Engineer: The target is a CinA family protein from Lachnospiraceae, possibly just one domain of it.

Target sequence: MQQADVLASLLIKGHITVTTAESATAGMIASLLADTPGMSECMGEAYVTYSEDAKKKLLGVKQETLDKYTVYSHEVAAEMAEGARKASGADLALSVTGVAGPGGGTSECPVGTCYVGASYKGNVITRKYVFSGDRRSVRRKAARMAITLGIAIILDEKEKI

Starting minibinder sequence: MDGYVPKLIEKLQEELEKVLEKGDKKEAKKLLKKWKKLFKKEKDKEAKEEIRIMIRVLKVAFS

Computed backbone of the complex, before any changes:
């Protein structure tokens, strides 16, 4: 059993639909979720927005946000998740934008930096991580953290009710 | 402490992955006890909330 199975169970039992907005993870969140039987009822589409132009075109990420905060930011992760939810009509959206490496880092945004977002029922949460490991390890860790955040936002909403 | 809360959660995530992979309820109960103690000792409000969330995730996973 993996975390993706835990989230998938919540989605299936709750009749909650999900989408993803993935940059560096390049579809890994959607792929992990798809491993659970029955997910075809919950996931109709997912977005791989590897370029800034794709984030704007497909998810409605604002040029102003990209200019002010850069593509690696809480603000872009939030807009990616909100944009995917709006474009797909899904209940839950998970997003990742970050620097998997080995290049592309700066002193302010080192390799391994990933911003993870979740949007559900009008609530948006984001988290920043600096994951260790090589490119594949960073991508895997970011995808798994997005799934954990999806579990968290669903559980938080249930307690409000 | 810029990196504290993210580093803590990465560590808890790895512990969760380990017990989930094995599917061992005894190990999950041991981990839950460890995390509840960590929660009670933690003074940072943000970290404490993240630990609480991870405890709930672990409980749901083995419920």

Analyst: Every structure and outcome here is a computed prediction, with no binding measurements behind it.

Engineer: The first trial is R56H, in binder helix 3. The arginine packs against target L155 and E159, hydrogen-bonds to the L155 backbone and forms salt bridges with D156 and E159. Would dropping this mutation mean missing a better binder?

Analyst: No, predicted binding is about the same. Histidine loses the salt bridges and backbone bond but keeps the packing and hydrogen-bonds to E159, which may compensate. The starting sequence remains the working design.

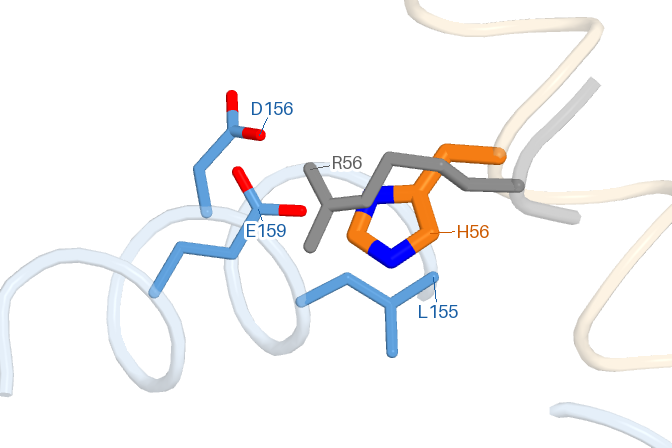
R56H beside target L155, D156 and E159, with the old side chain gray, the new one orange and target residues blue. In every panel, a dashed line is a polar contact in that particular model; a bond that most other predictions lack is treated as absent in the text.

Engineer: Is R56K, replacing that same arginine, a stronger binder?

Analyst: Yes, it is predicted to be stronger. Lysine keeps the L155 packing and both salt bridges. Elsewhere, binder E10, E49 and E50 gain contacts with target S132, R127 and Y129, respectively. Arginine is also positive, so the gain may reflect a better overall fit. R56K enters the working design.

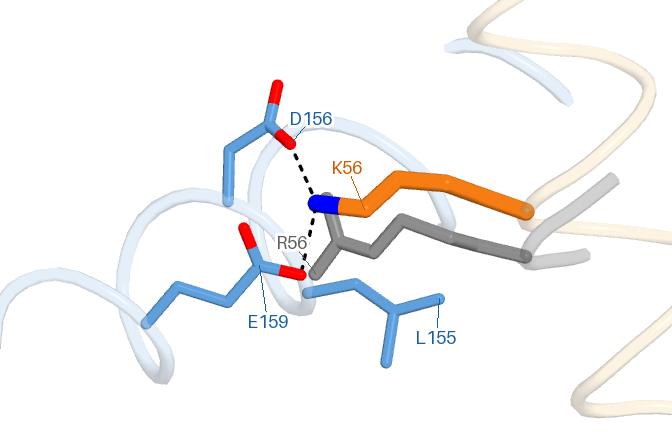
R56K with target L155, D156 and E159.

Engineer: Binder V57, in helix 3, packs against target I151. Does V57R do anything to binding?

Analyst: Yes, it greatly weakens predicted binding. The model cannot place the binder reliably, so there are no new contacts to interpret. A long, charged side chain probably suits this hydrophobic spot poorly. Valine stays.

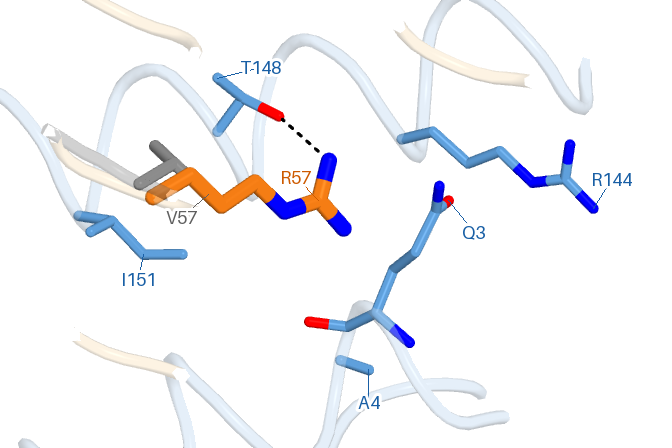
V57R with target Q3, R144, T148 and I151.

Engineer: In helix 1, binder I9 rests against target Y129 and M145. What verdict would you give I9V?

Analyst: Favourable; predicted binding goes up. Valine, a methylene smaller, keeps Y129 and lets go of M145. Binder E21 gains a backbone hydrogen bond to target M1, and binder E46 forms a salt bridge with target R127 as E49 switches to packing against it. Less bulk may let the helices settle better. The working design now carries R56K and I9V.

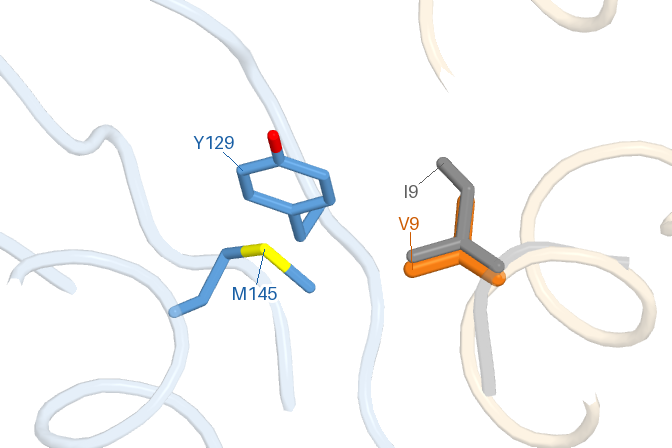
I9V with target Y129 and M145.

Engineer: Binder V60, late in helix 3, touches target L155. Does V60Y strengthen or weaken the complex?

Analyst: Neither, in the prediction. The ring keeps L155 and reaches target V6 and L10, but binder I53 loses target A152. Those changes may cancel, and we keep valine.

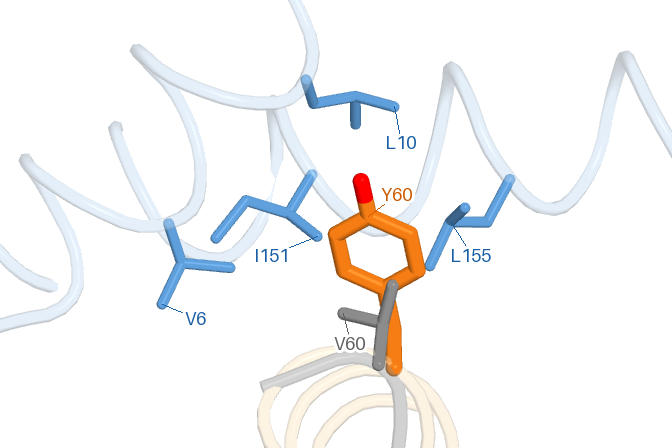
V60Y with target V6, L10, I151 and L155.

Engineer: Binder L16, in helix 1, leans on target Q3. What consequence does L16F have?

Analyst: Predicted binding becomes weaker. Phenylalanine only grazes target Q3 and T148. Other contacts shift, with some gains, but binder E10 loses packing and a backbone hydrogen bond at target S132. The rigid ring may nudge helix 1 out of position, so leucine stays.

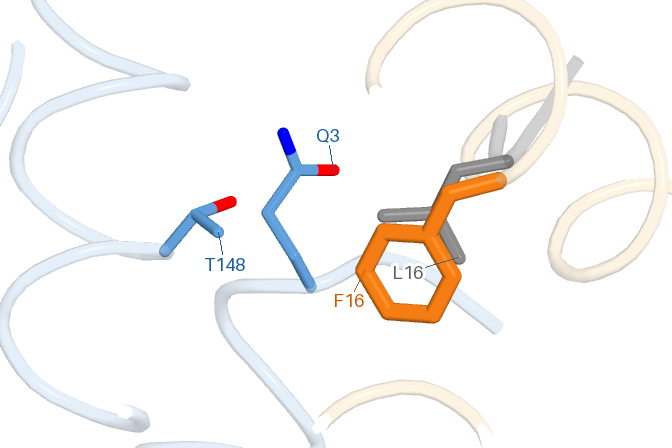
L16F with target Q3 and T148.

Engineer: Binder E49, in helix 3, packs against R127 on a target strand. If I drop E49I, do I miss a better binder?

Analyst: No, it is expected to bind about the same. Isoleucine packs against R127 too, suggesting that the charge is dispensable here. The working design is unchanged.

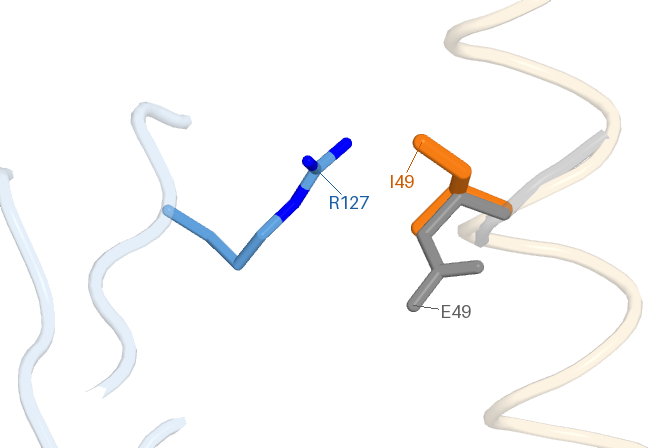
E49I with target R127.

Engineer: Binder E10, in helix 1, packs against target F131 and S132, hydrogen-bonds to the S132 side chain and backbone, and forms a salt bridge with K141. Is E10N a stronger binder?

Analyst: No, it is predicted to bind about as well. Asparagine gives up the salt bridge but hydrogen-bonds to S132 and the target's V130 backbone. A neutral polar group apparently serves too, though we keep glutamate.

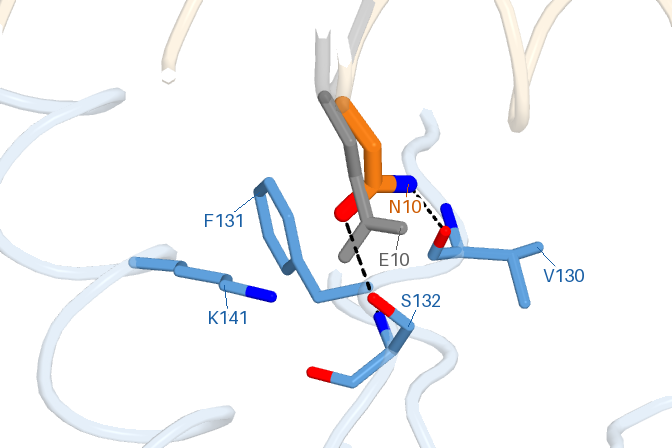
E10N with target V130, F131, S132 and K141.

Engineer: Binder E50, in helix 3, packs against target R127 and Y129, with a salt bridge to the former and a hydrogen bond to the latter. Does E50L affect binding at all?

Analyst: Not really; the prediction is neutral. Leucine loses those contacts and merely brushes target M145. New contacts from binder Q13 to target R144 and T148 may offset the loss. It isn't carried forward.

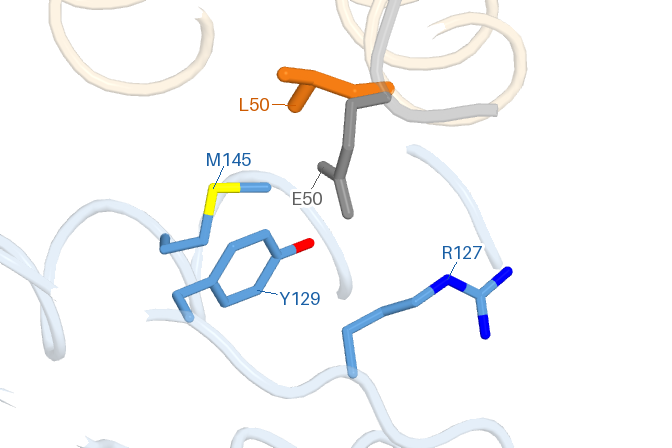
E50L with target R127, Y129 and M145.

Engineer: Binder K7, in helix 1, has no lasting contact with the target. What is your verdict on K7R?

Analyst: Neutral; predicted binding is flat. Arginine hydrogen-bonds to the backbone of target V130, but a bond at the interface's edge may be worth little more than one to water. Lysine stays.

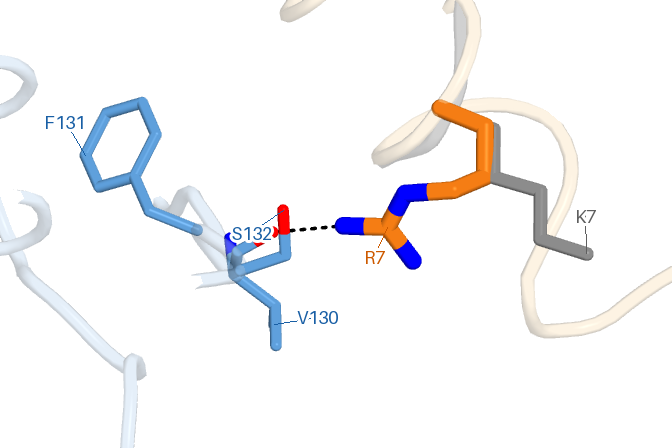
K7R with target V130, F131 and S132.

Engineer: Back to binder E50, which holds target R127 and Y129. Does E50F strengthen or weaken the complex?

Analyst: It is predicted to do neither. The ring packs against target Y129 and M145 and gives up R127. Together with leucine, this suggests the position tolerates quite different chemistry. We keep E50.

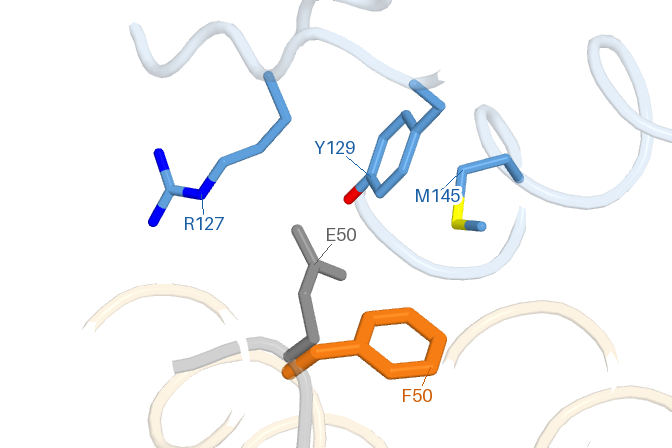
E50F with target R127, Y129 and M145.

Engineer: Binder P6, early in helix 1, sits against target V130. What does P6I do to binding?

Analyst: Predicted binding is essentially unchanged. Isoleucine covers V130 as well, so proline's rigid ring seems unnecessary for that contact. With no gain, proline remains.

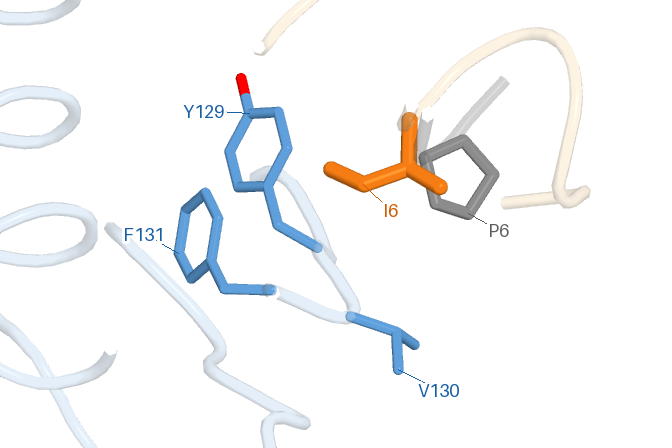
P6I with target Y129, V130 and F131.

Engineer: Binder L20, late in helix 1, packs against target M1, Q2 and Q3 and shares a backbone hydrogen bond with M1. I'm tempted to drop L20V. Would I miss a better binder?

Analyst: No, drop it; predicted binding declines. Valine still touches M1 and Q2 but loses Q3 and the backbone bond. Shorter and branched nearer the backbone, it probably fits the target's N-terminus less well.

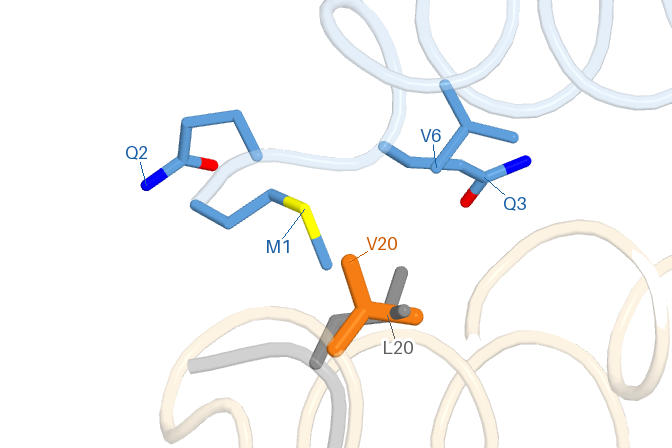
L20V with target M1, Q2, Q3 and V6.

Engineer: Is E10L a stronger binder? It replaces the binder glutamate that contacts target F131, S132 and K141.

Analyst: No, the prediction is about level. Leucine packs against target Y129 and F131, so hydrophobic contact with the aromatic rings may replace the polar bonds. The working design keeps E10.

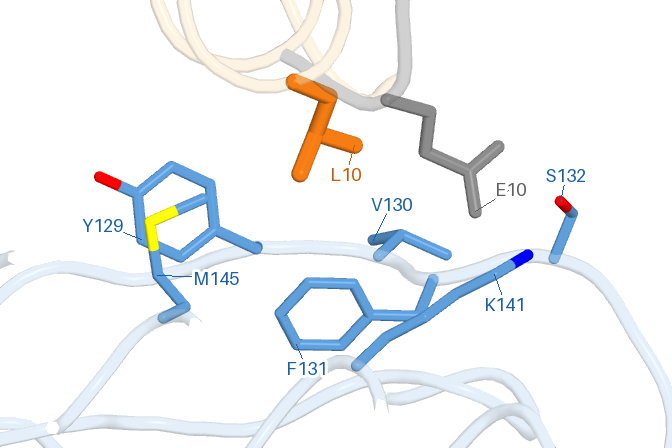
E10L with target Y129, F131, S132 and K141.

Engineer: Does L16T, at the binder leucine touching target Q3, do anything to binding?

Analyst: Not really, according to the model. Threonine hardly reaches Q3. Since phenylalanine also makes little contact and fares worse, avoiding bulk here may matter more than touching Q3. Leucine stays.

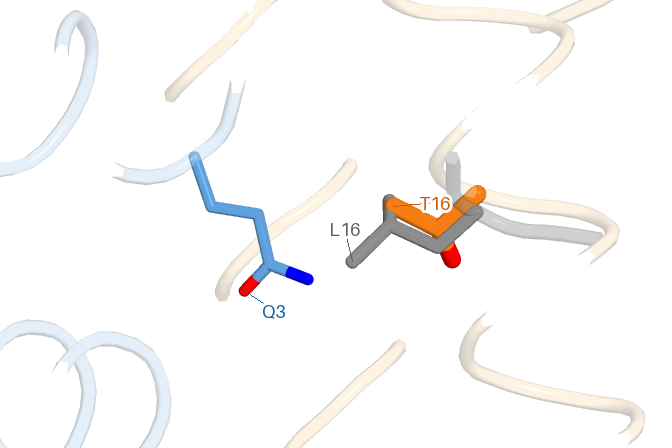
L16T with target Q3.

Engineer: What verdict would you give E10A, again replacing the binder's link to target F131, S132 and K141?

Analyst: Very unfavourable; predicted binding falls sharply. Alanine makes no stable target contact, and binder E49 loses target R127. Glutamate, asparagine and leucine all reach the target, so the position seems to need some contact, whether polar or hydrophobic. E10 stays.

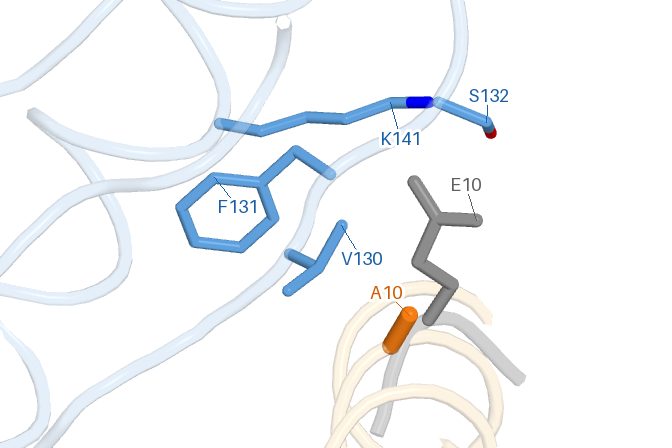
E10A with target V130, F131, S132 and K141.

Engineer: Does L20Y, replacing the binder leucine against target M1, Q2 and Q3, strengthen or weaken the complex?

Analyst: It weakens the modelled complex greatly. Tyrosine touches those residues and target V6, yet the backbone bonds from binder positions 20 and 21 to M1 disappear. Binder E46 and E49 also lose target R127. The ring may displace the binder. With valine also worse, leucine's size and shape look well matched, and we keep it.

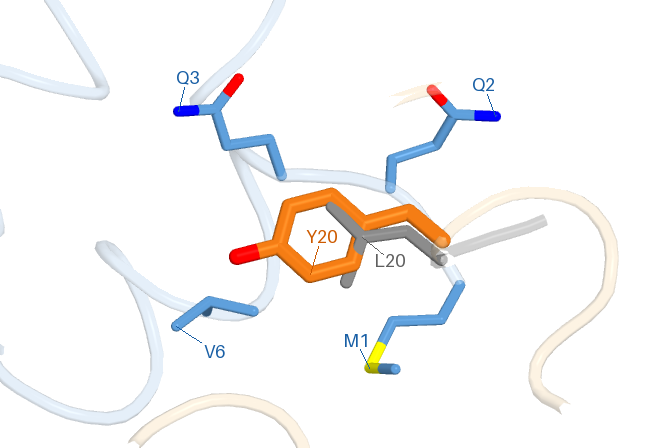
L20Y with target M1, Q2, Q3 and V6.

Engineer: Binder E17, in helix 1, packs against target R144 and forms a salt bridge with it. What consequence does E17K have?

Analyst: Hardly any for predicted binding, although lysine puts a positive charge near R144. The contacts don't clearly explain that tolerance. Glutamate remains.

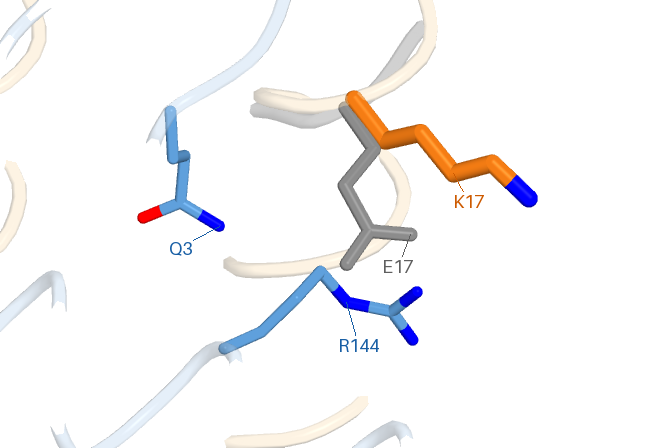
E17K with target Q3 and R144.

Engineer: V57M replaces the binder valine resting on target I151. Would leaving it out cost me a better binder?

Analyst: No, leave it out; predicted binding declines. Methionine keeps I151 and adds target Q3, V6 and T148, but binder E10 loses packing on target F131 and S132, and binder E21 loses its backbone bond to target M1. Considering arginine too, long side chains here may crowd the interface.

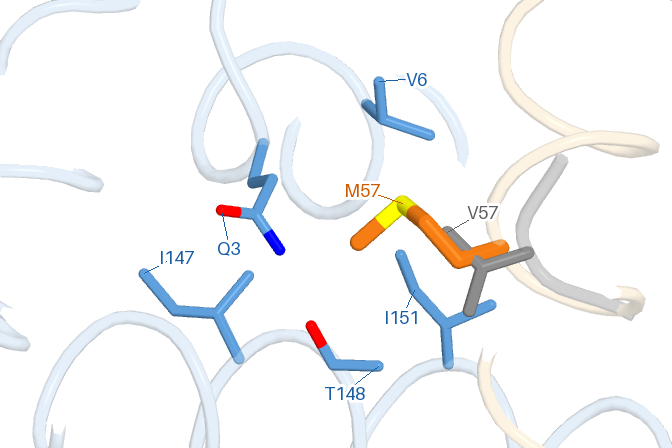
V57M with target Q3, V6, T148 and I151.

Engineer: Which design is best overall?

Analyst: The one carrying R56K and I9V. It is predicted to bind far better than the start, with a confidently modelled interface.

Final sequence: MDGYVPKLVEKLQEELEKVLEKGDKKEAKKLLKKWKKLFKKEKDKEAKEEIRIMIKVLKVAFS

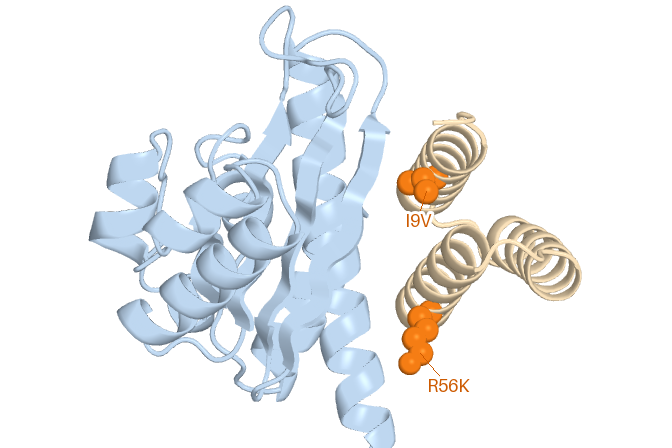
The final complex, with the target pale blue, the binder pale orange and the side chains that differ from the start as orange spheres.

Engineer: So what does this target want from a binder?

Analyst: The predictions favor a close fit along binder helices 1 and 3. In helix 1, they favor valine over isoleucine at 9, against target Y129, and leucine at 20, against the target's N-terminus. Position 10 calls for a side chain that reaches the target's Y129 to S132 stretch, as glutamate, asparagine and leucine do. In helix 3, they favor lysine at 56, facing target D156 and E159, and a compact hydrophobic valine at 57, against target I151.

Binder positions 6, 7, 17, 49, 50 and 60 tolerate the mutations tried without a predicted gain. The predictions argue against alanine at 10, phenylalanine at 16, valine or tyrosine at 20, and methionine or arginine at 57. Extra contacts from a larger side chain often come with losses elsewhere, so the models favor preserving the fit of the whole interface.